A binder for this site on the glycosyltransferase subfamily 4-like N-terminal domain-containing protein from Actinomycetes has to cover a surface of leucine and aromatic side chains while accommodating the arginines around its edge. All structures and changes in binding described here come from computation, not from measurement.

Target sequence: MRIVQLANFYSPTSGGLRTVVDTLGRGYATRGHERVLVVPGDRARRRRTAGGWLITVPGVPVGGGYRVMPRSGPVLRLLDDLAVGPVSIEVSDKTTLLTAGEWARRRGVRTVLFSHERLDRWIAARLPRLEALGGSLFARAVHGWNRGIASRFDTVVVTSDYAEREFAGLDVSLRRVPLGVDLATFRPARAARARTGPVRLVYAGRLSPEKNPAAAVGAVRELLSAGTRVRLDVYGEGPERVRLARQARDLPVVFHGHVGDRAALAAALARADVAFAPSVAETFGLSILEAMACGTPVVTSVTGGAPELLSPGAGVAVPATPAGLAAGVAEVLSWPVAVRRAAARERAERFPWSRTIEAMLALHTSSAS

Starting design: KMSKKERETLRYFEEALLEIVYDYENGIINEREFHRKLAKFLIYFIGFVRSSSDDDDDDDDDDR

Here is the predicted structure of the unmutated complex.
Amino acid sequence: MRIVQLANFYSPTSGGLRTVVDTLGRGYATRGHERVLVVPGDRARRRRTAGGWLITVPGVPVGGGYRVMPRSGPVLRLLDDLAVGPVSIEVSDKTTLLTAGEWARRRGVRTVLFSHERLDRWIAARLPRLEALGGSLFARAVHGWNRGIASRFDTVVVTSDYAEREFAGLDVSLRRVPLGVDLATFRPARAARARTGPVRLVYAGRLSPEKNPAAAVGAVRELLSAGTRVRLDVYGEGPERVRLARQARDLPVVFHGHVGDRAALAAALARADVAFAPSVAETFGLSILEAMACGTPVVTSVTGGAPELLSPGAGVAVPATPAGLAAGVAEVLSWPVAVRRAAARERAERFPWSRTIEAMLALHTSSAS
Amino acid sequence: KMSKKERETLRYFEEALLEIVYDYENGIINEREFHRKLAKFLIYFIGFVRSSSDDDDDDDDDDR
């Protein structure tokens, strides 16, 4: 079968969206399907890759070096050309690509919208005054937006129960398909770690207000004040970097910058005793699974989708404040080391990418077109 | 910390969103117009959010 993935905001630095789209696409190709990825670019191009065809459509610049494919014409004409034989369309965009759902309906072509982010919480986390200015009105309007999405696509895929709630009460074929983790790259260290140094904490993620890295830095101060010797290793970049470095000036916190080498990141996670994931609005949390796959328990926020990834002994969900995160670390450290590390790894092993890929293939292939 | 220009742009995005939402909820615009306006808002807002993460020229300790 031909599976066409359409994505906006697809770039080397897109993080989670690119990881998901690429991993799904490679999974489809290795299972004998013809994968076509369609993304915005500076000009029309077609290129054969290991993961199938890569097609660029001239995109509209929208800032930050990103482009979006225009509303309908070029994308829909491309879909006309691609819709030869059995075909299914996977849309990773809630903006200009919704017209692909209408196109597919008119032709009896199967469509899936992959909802990567819970829209209402994604916007609210980045517009902090929004709830004070009109939060309930905004929530109702986003519900109306999601009704429009539901009416255009055969299936909407979400990655968590938290994300599923955005579609509550809508007449939509909704499927919860959890994401996965690369269990071969992210795995426990082979050698036992020395236990004579400080407790090793890790934060790996974007350094932006919505990810709440400041609370992790604050937790270091709380832990030191309580007599726990700790060190925090921070991996990632973002607008909060300088403020975080200033906050951490007298603390045992090391900023490593962005780590492009996945093996190096995996080794860093495996060396840690506890990982922080303090975002209050995380839709799924790929980084949480990566830490857990390395045998490293995670302290998450009680809010958002992150708690859904935990199991007993794999981590704790806490109020995402310095004191809450510090208490979460103290709780995790009270568990036997071998037990908590095994629990984290065992929980992550429930999330192989193969399960995600096969669930998506069932959606793409489950009925005759 | 956001620059002064970024804070002003964020304020404009807040006001634009609330206007779109107000107009839709009060029947000033229909569902088709709402989807079109929100889609346009989203593409530029996402672009703004991602451009802010790439810029390190305002990483001083001021409140820009």
């Amino acid at each position: 079968m031909r599976i066409v993935q359409l994505a906006n905001f697809y770039s080397p630095t897109s993080g989670g969206l690119r990881t998901v789209v690429d991993t799904l696409g490679r999974g489809y190709a290795t299972r004998g399907h013809e994968r076509v990825l369609v993304v915005p670019g500076d000009r029309a191009r077609r290129r054969r890759t290991a993961g199938g065809w890569l097609i660029t459509v001239p995109g509209v610049p929208v800032g930050g070096g990103y482009r979006v494919m225009p509303r309908s014409g070029p994308v829909l004409r491309l879909l006309d050309d691609l819709a030869v034989g059995p075909v299914s369309i996977e849309v990773s965009d809630k903006t200009t690509l919704l017209t692909a759902g209408e196109w597919a309906r008119r032709r009896g072509v199967r469509t899936v919208l992959f909802s990567h982010e819970r829209l209402d919480r994604w916007i609210a986390a980045r517009l902090p005054r929004l709830e004070a200015l009109g939060g309930s009105l905004f929530a109702r309007a986003v519900h109306g937006w999601n009704r429009g999405i539901a009416s255009r696509f055969d299936t909407v895929v979400v990655t968590s129960d938290y994300a599923e709630r955005e579609f509550a009460g809508l007449d939509v074929s909704l499927r919860r398909v959890p994401l996965g983790v690369d269990l071969a790259t992210f795995r426990p260290a082979r050698a036992a770690r020395a236990r004579t140094g400080p407790v090793r904490l890790v934060y790996a993620g974007r350094l932006s207000p919505e990810k709440n890295p400041a609370a992790a830095v604050g937790a270091v101060r709380e832990l030191l004040s309580a007599g726990t010797r700790v060190r925090l290793d921070v991996y990632g970049e973002g607008p909060e970097r300088v403020r975080l470095a200033r906050q951490a000036r007298d603390l045992p916190v090391v900023f490593h910058g962005h780590v492009g080498d996945r093996a190096a990141l995996a080794a860093a996670l495996a060396r840690a005793d506890v990982a922080f994931a303090p975002s209050v609005a995380e839709t799924f949390g790929l980084s949480i699974l990566e830490a857990m796959a390395c045998g490293t328990p995670v302290v998450t926020s009680v809010t958002g989708g992150a708690p859904e990834l935990l199991s007993p002994g794999a981590g704790v969900a806490v109020p995402a404040t310095p004191a809450g995160l510090a208490a979460g670390v103290a709780e995790v450290l009270s568990w036997p080391v071998a037990v908590r590390r095994a629990a984290a790894r065992e929980r992550a092993e429930r999330f192989p990418w193969s399960r995600t890929i096969e669930a998506m293939l069932a959606l793409h292939t489950s009925s005759a077109s | 910390k956001m620059s002064k220009k970024e804070r002003e742009t964020l304020r404009y995005f807040e006001e634009a969103l609330l206007e779109i939402v107000y107009d839709y909820e009060n029947g000033i615009i229909n569902e088709r117009e709402f989807h079109r306006k929100l889609a346009k808002f989203l593409i530029y807002f996402i672009g703004f959010v991602r451009s802010s993460s790439d810029d390190d020229d305002d990483d001083d300790d001021d409140d820009r």

The binder has two helices and an aspartate-rich tail. Helix 1 lies along target L127, L130, L137 and F138, while helix 2 runs from target W145 past T95 to W122 and F9. Each variant is compared with the working design, the best one up to that point.

F45I, in helix 2, is predicted to be deleterious. The phenylalanine spans target W122, R126 and L127, whereas isoleucine reaches only L127. The pose shifts, and binder F34 and L42 lose their packing against target W145 and I123, respectively. A shorter, branched side chain probably cannot fill this broad patch, and F45 stays.

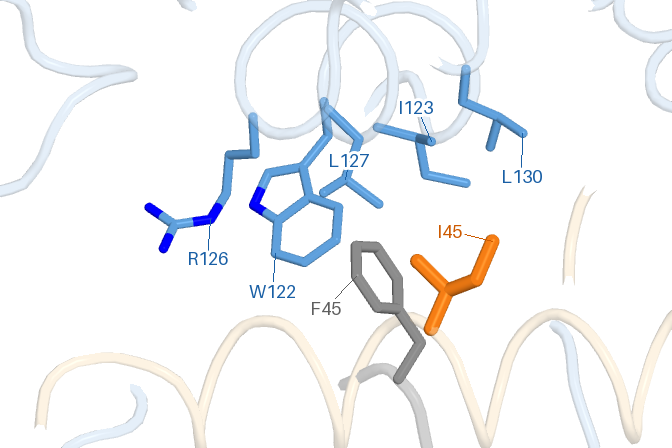
F45I beside target W122, I123, R126 and L127, with the old side chain in gray, the new one in orange and target residues in blue. Throughout, dashed lines are the polar contacts of just the one model drawn; the text follows the consensus of the predictions, so the two can differ.

With E25D/D60Y, the modelled interface improves. In helix 1, the shorter D25 keeps the salt bridge to target R140 and the contact with L137, though it no longer packs against R140. In the tail, Y60 trades a marginal contact with target V242 for equally marginal ones with R262, S287 and E290, and binder D57 settles against target T13 as the pose moves. These contacts do not clearly explain the gain, and neither mutation can be credited alone. Both enter the working design.

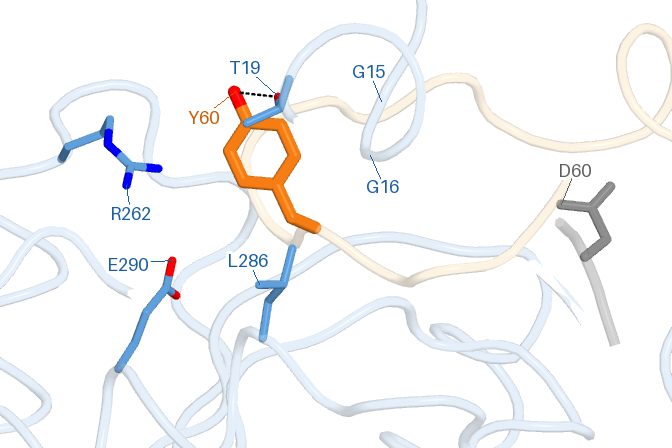
D60Y near target R262, L286 and E290, with the old binder laid onto the new pose.

E14N/R64K ranks worse and is discarded. In helix 1, E14 packs against target L127 and R129 and hydrogen-bonds to the R129 backbone, while the shorter, neutral asparagine retains only L127. At the end of the tail, lysine loses the contact that arginine makes with target E117. Binder D63 also comes close to the like charge of target E282, so there are several possible causes.

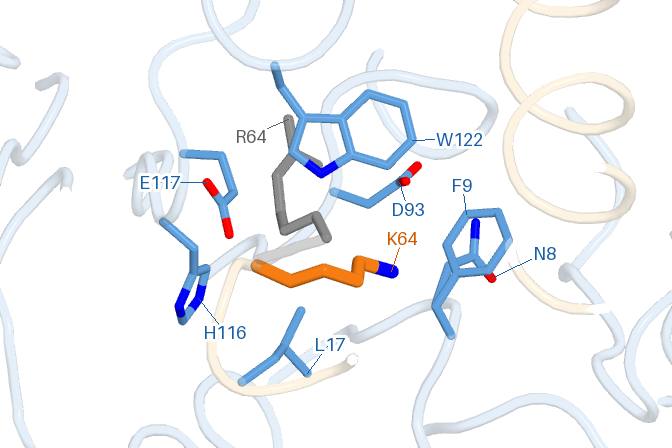
R64K near target H116, E117 and W122.

E31M/Y60F is computed to be unfavorable and is not retained. Methionine in helix 2 cannot form the salt bridge that E31 makes with target R147, and F60 has no persistent contact. In the shifted pose, binder Y24 also loses its hydrogen bond to R147. Weaker polar pairing with this arginine is a plausible cause, although the tail mutation may contribute.

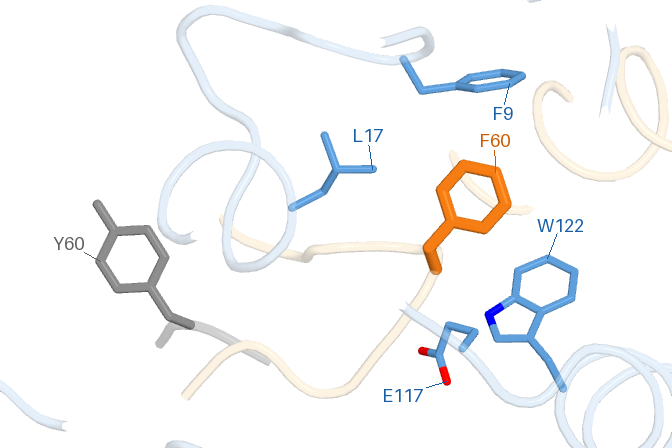
Y60F with target F9, L17, E117 and W122, the old binder superimposed on the new pose.

D58L/D61G, both in the tail, is predicted to be neutral, leaving the working design unchanged. Leucine only grazes target T13 and H258, where aspartate packs against H258. Glycine gives up a salt bridge to target K211 for a faint contact with L286. An exposed ion pair on a probably mobile tail may be worth little.

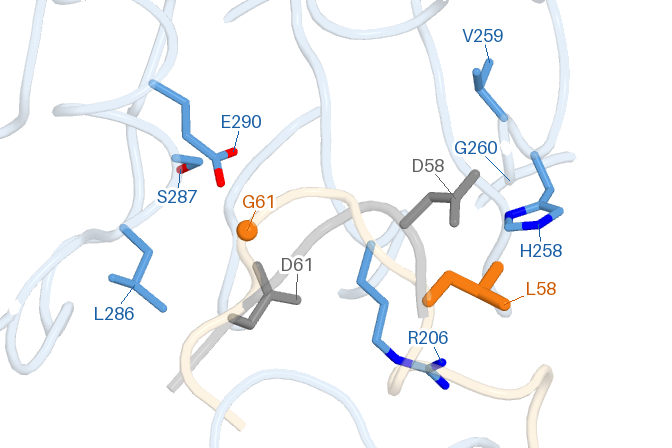
D58L and D61G near target R206, H258 and L286.

The single mutation I46K, in helix 2, is predicted to be advantageous and is carried forward. Like isoleucine, lysine packs against target F9 and W122. Its methylene chain can cover aromatic rings while leaving the charged end free, although no salt bridge is seen. The pose shifts so that binder R50 hydrogen-bonds to target S11 and T13 and packs against G64, while binder D57 leaves T13. The benefit may therefore come partly from how the end of the helix is seated.

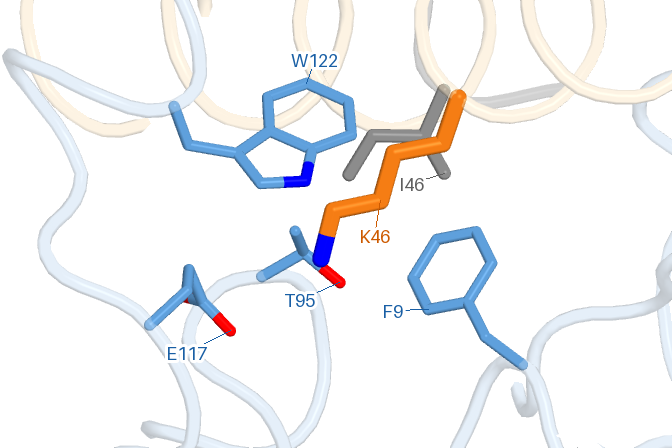
I46K with target F9, T95, E117 and W122.

D57G/D63S leaves the ranking essentially unchanged and is set aside. The G57 backbone hydrogen-bonds to target W122, where aspartate has no stable partner, and S63 brushes target G15, G205 and R206. Binder D56 and D58 gain hydrogen bonds to the target backbone at G15 and G16. However, binder R50 loses target S11 and binder D61 loses its salt bridge to target R206, so the changes may cancel.

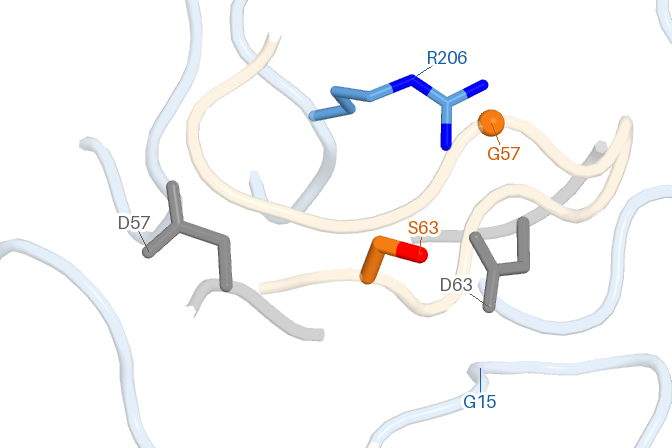
D57G and D63S with target G15 and R206, the old binder laid onto the new pose.

With F45Y/V49F, in helix 2, the modelled interface deteriorates sharply, and the pair is rejected. Y45 keeps the phenylalanine's partners and adds packing and a hydrogen bond to target I123, the bond going to its backbone. F49, like valine, contacts only target R126. Yet the pose moves, separating binder L10 from target L127, binder Y24 from target A141 and binder S51 from target G64. The extra bulk, or the cost of burying a hydroxyl, may outweigh the local gains.

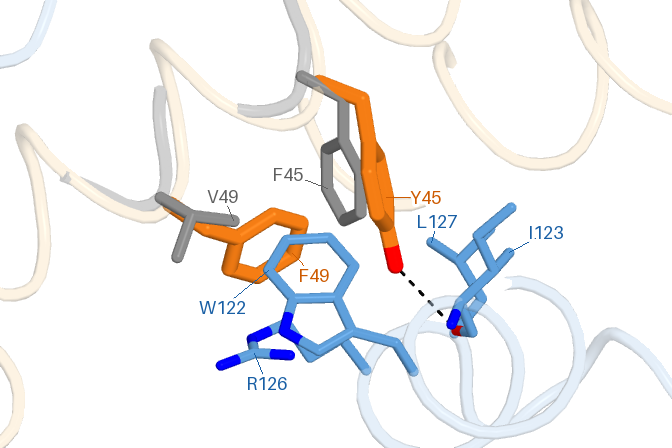
F45Y and V49F against target W122, I123, R126 and L127.

L10F/D63Y is predicted to be tolerated but brings no gain, so it is not adopted. In helix 1, phenylalanine only skims target R126 and L127, whereas leucine packs against L127. In the tail, Y63 replaces a faint contact with target G15 by extensive packing, including H116, L179, F284 and L286, and hydrogen bonds to the H116 and L286 backbones. Losses elsewhere, such as the salt bridge from binder D61 to target R206, may offset this.

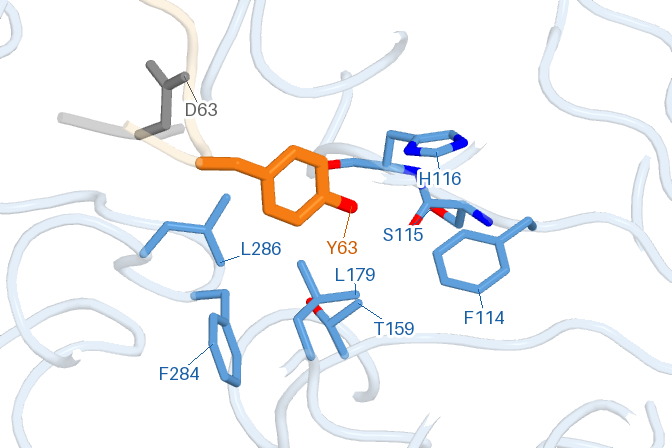
D63Y among target H116, L179, F284 and L286.

D63N/R64K ranks about level with the working design, which stands. N63 gains a hydrogen bond to the backbone of target V259. K64 loses the arginine's salt bridge to target E290 but also escapes the like charge of R262. This result hints that E14N was the costlier half of E14N/R64K, although the background differs.

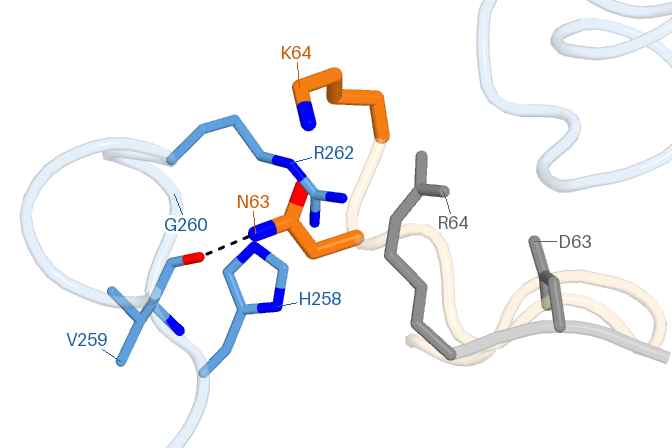
D63N and R64K near target H258, V259, G260 and R262, with the old binder superimposed on the new pose.

K1A/E14P is predicted to be severely damaging and is dropped. Residue 1 only brushes target P239 in either form. P14 packs against target L127 and L130 but gives up the packing and hydrogen bond with R129. The pose shifts, binder Y24 leaves target A141 and G144, and the salt bridge from binder E31 to target R147 breaks. Proline lacks a backbone amide hydrogen and may distort helix 1, making it the likelier cause.

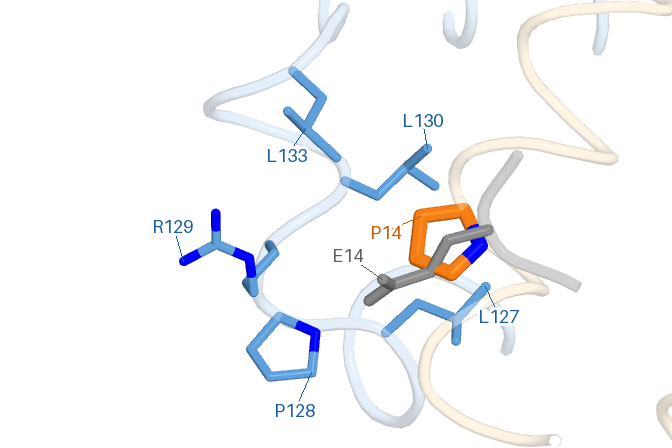
E14P beside target L127, R129 and L130.

L17F/H35M is computed to be favorable and becomes the working design. In helix 1, F17 keeps the leucine's contacts with target L130 and F138 and extends to A141 and W145. In helix 2, M35 reaches target G148 and I149 as well as W145, the histidine's partner. As the pose adjusts, binder F41 joins the packing on target W145 and binder E31 pairs with target R152, while binder L18 and Y24 lose contacts. Fuller nonpolar coverage around the tryptophan probably explains the gain, though the two mutations are not separated.

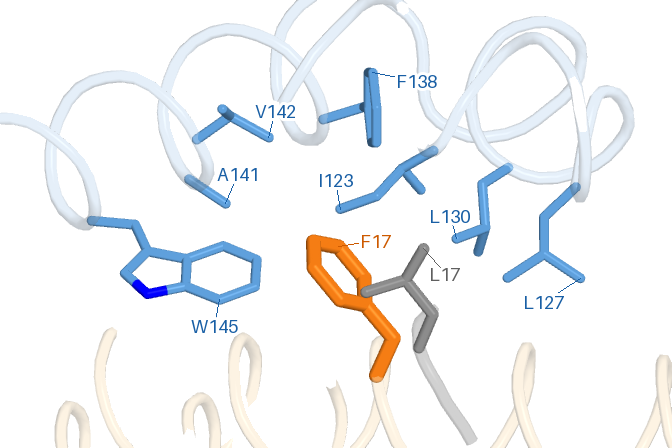
L17F among target L130, F138, A141 and W145.

K1M/R64Y is predicted to make no appreciable difference and is not kept. M1 loses the lysine's marginal contact with target E240, and residue 64 has no steady partner before or after. In the shifted pose, binder F17 slips off target A141 and binder F41 off target W145, without an evident penalty.

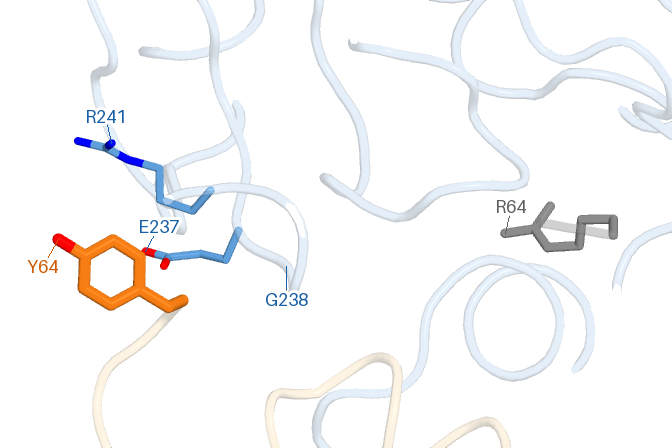
R64Y with target E237, G238 and R241, the old binder laid onto the new pose.

D54Y/R64Y is also predicted to be neutral and is not adopted. Position 54, at the end of helix 2, makes no lasting contact as either residue. Y64 now packs against target A204, G205 and L265 and hydrogen-bonds with H258, V259 and E290. The same tyrosine has no partner in the preceding variant, which suggests that the tail lacks a settled position.

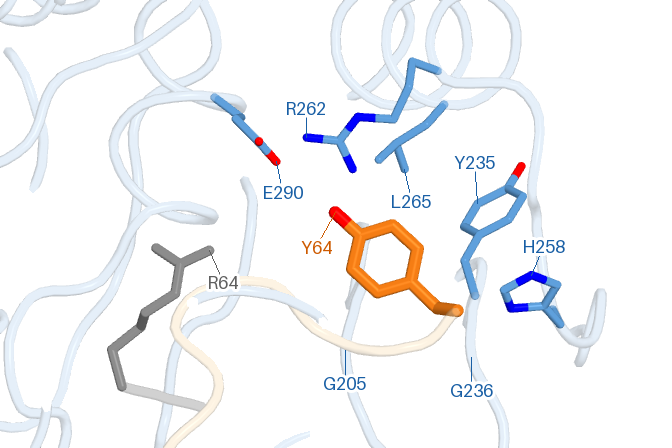
R64Y near target G205, H258, L265 and E290, with the old binder superimposed on the new pose.

The best design overall carries L17F/E25D/H35M/I46K/D60Y. It ranks far better than the starting design, and its interface is predicted with confidence, although D25 and Y60 make no steady contacts in the final model.

Final design: KMSKKERETLRYFEEAFLEIVYDYDNGIINEREFMRKLAKFLIYFKGFVRSSSDDDDDDYDDDR

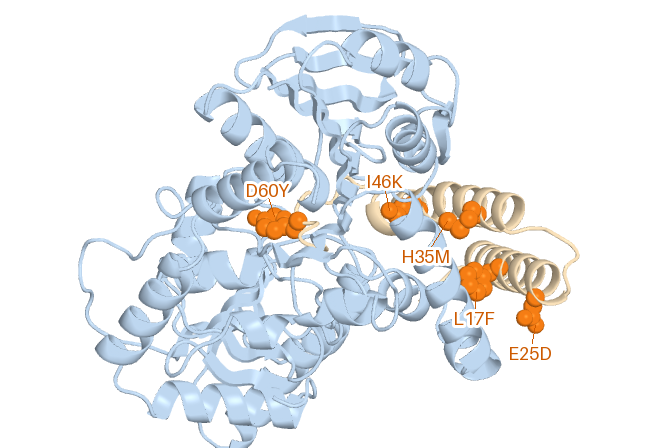
The final complex, with the target in pale blue, the binder in pale orange and side chains that differ from the start as orange spheres.

For this target, the predictions favor an interface carried by the two helices. Binder F17, M35, L38, F41 and L42 supply nonpolar cover around target W145, with the phenylalanine at 17 and methionine at 35 supported as a pair. Position 45 suits phenylalanine across target W122, R126 and L127, with a small valine at 49. Binder I43 packs against target F9, V62 and V68, and position 46 does better with lysine than isoleucine against F9 and W122. At the edge, the models favor keeping glutamates at binder positions 14 and 31, facing target R129 and R147 or R152. Changes to avoid are isoleucine at 45, added bulk at 45 and 49 together, proline within helix 1, and loss of either glutamate. New contacts in the tail, even extensive ones, bring no reliable predicted benefit.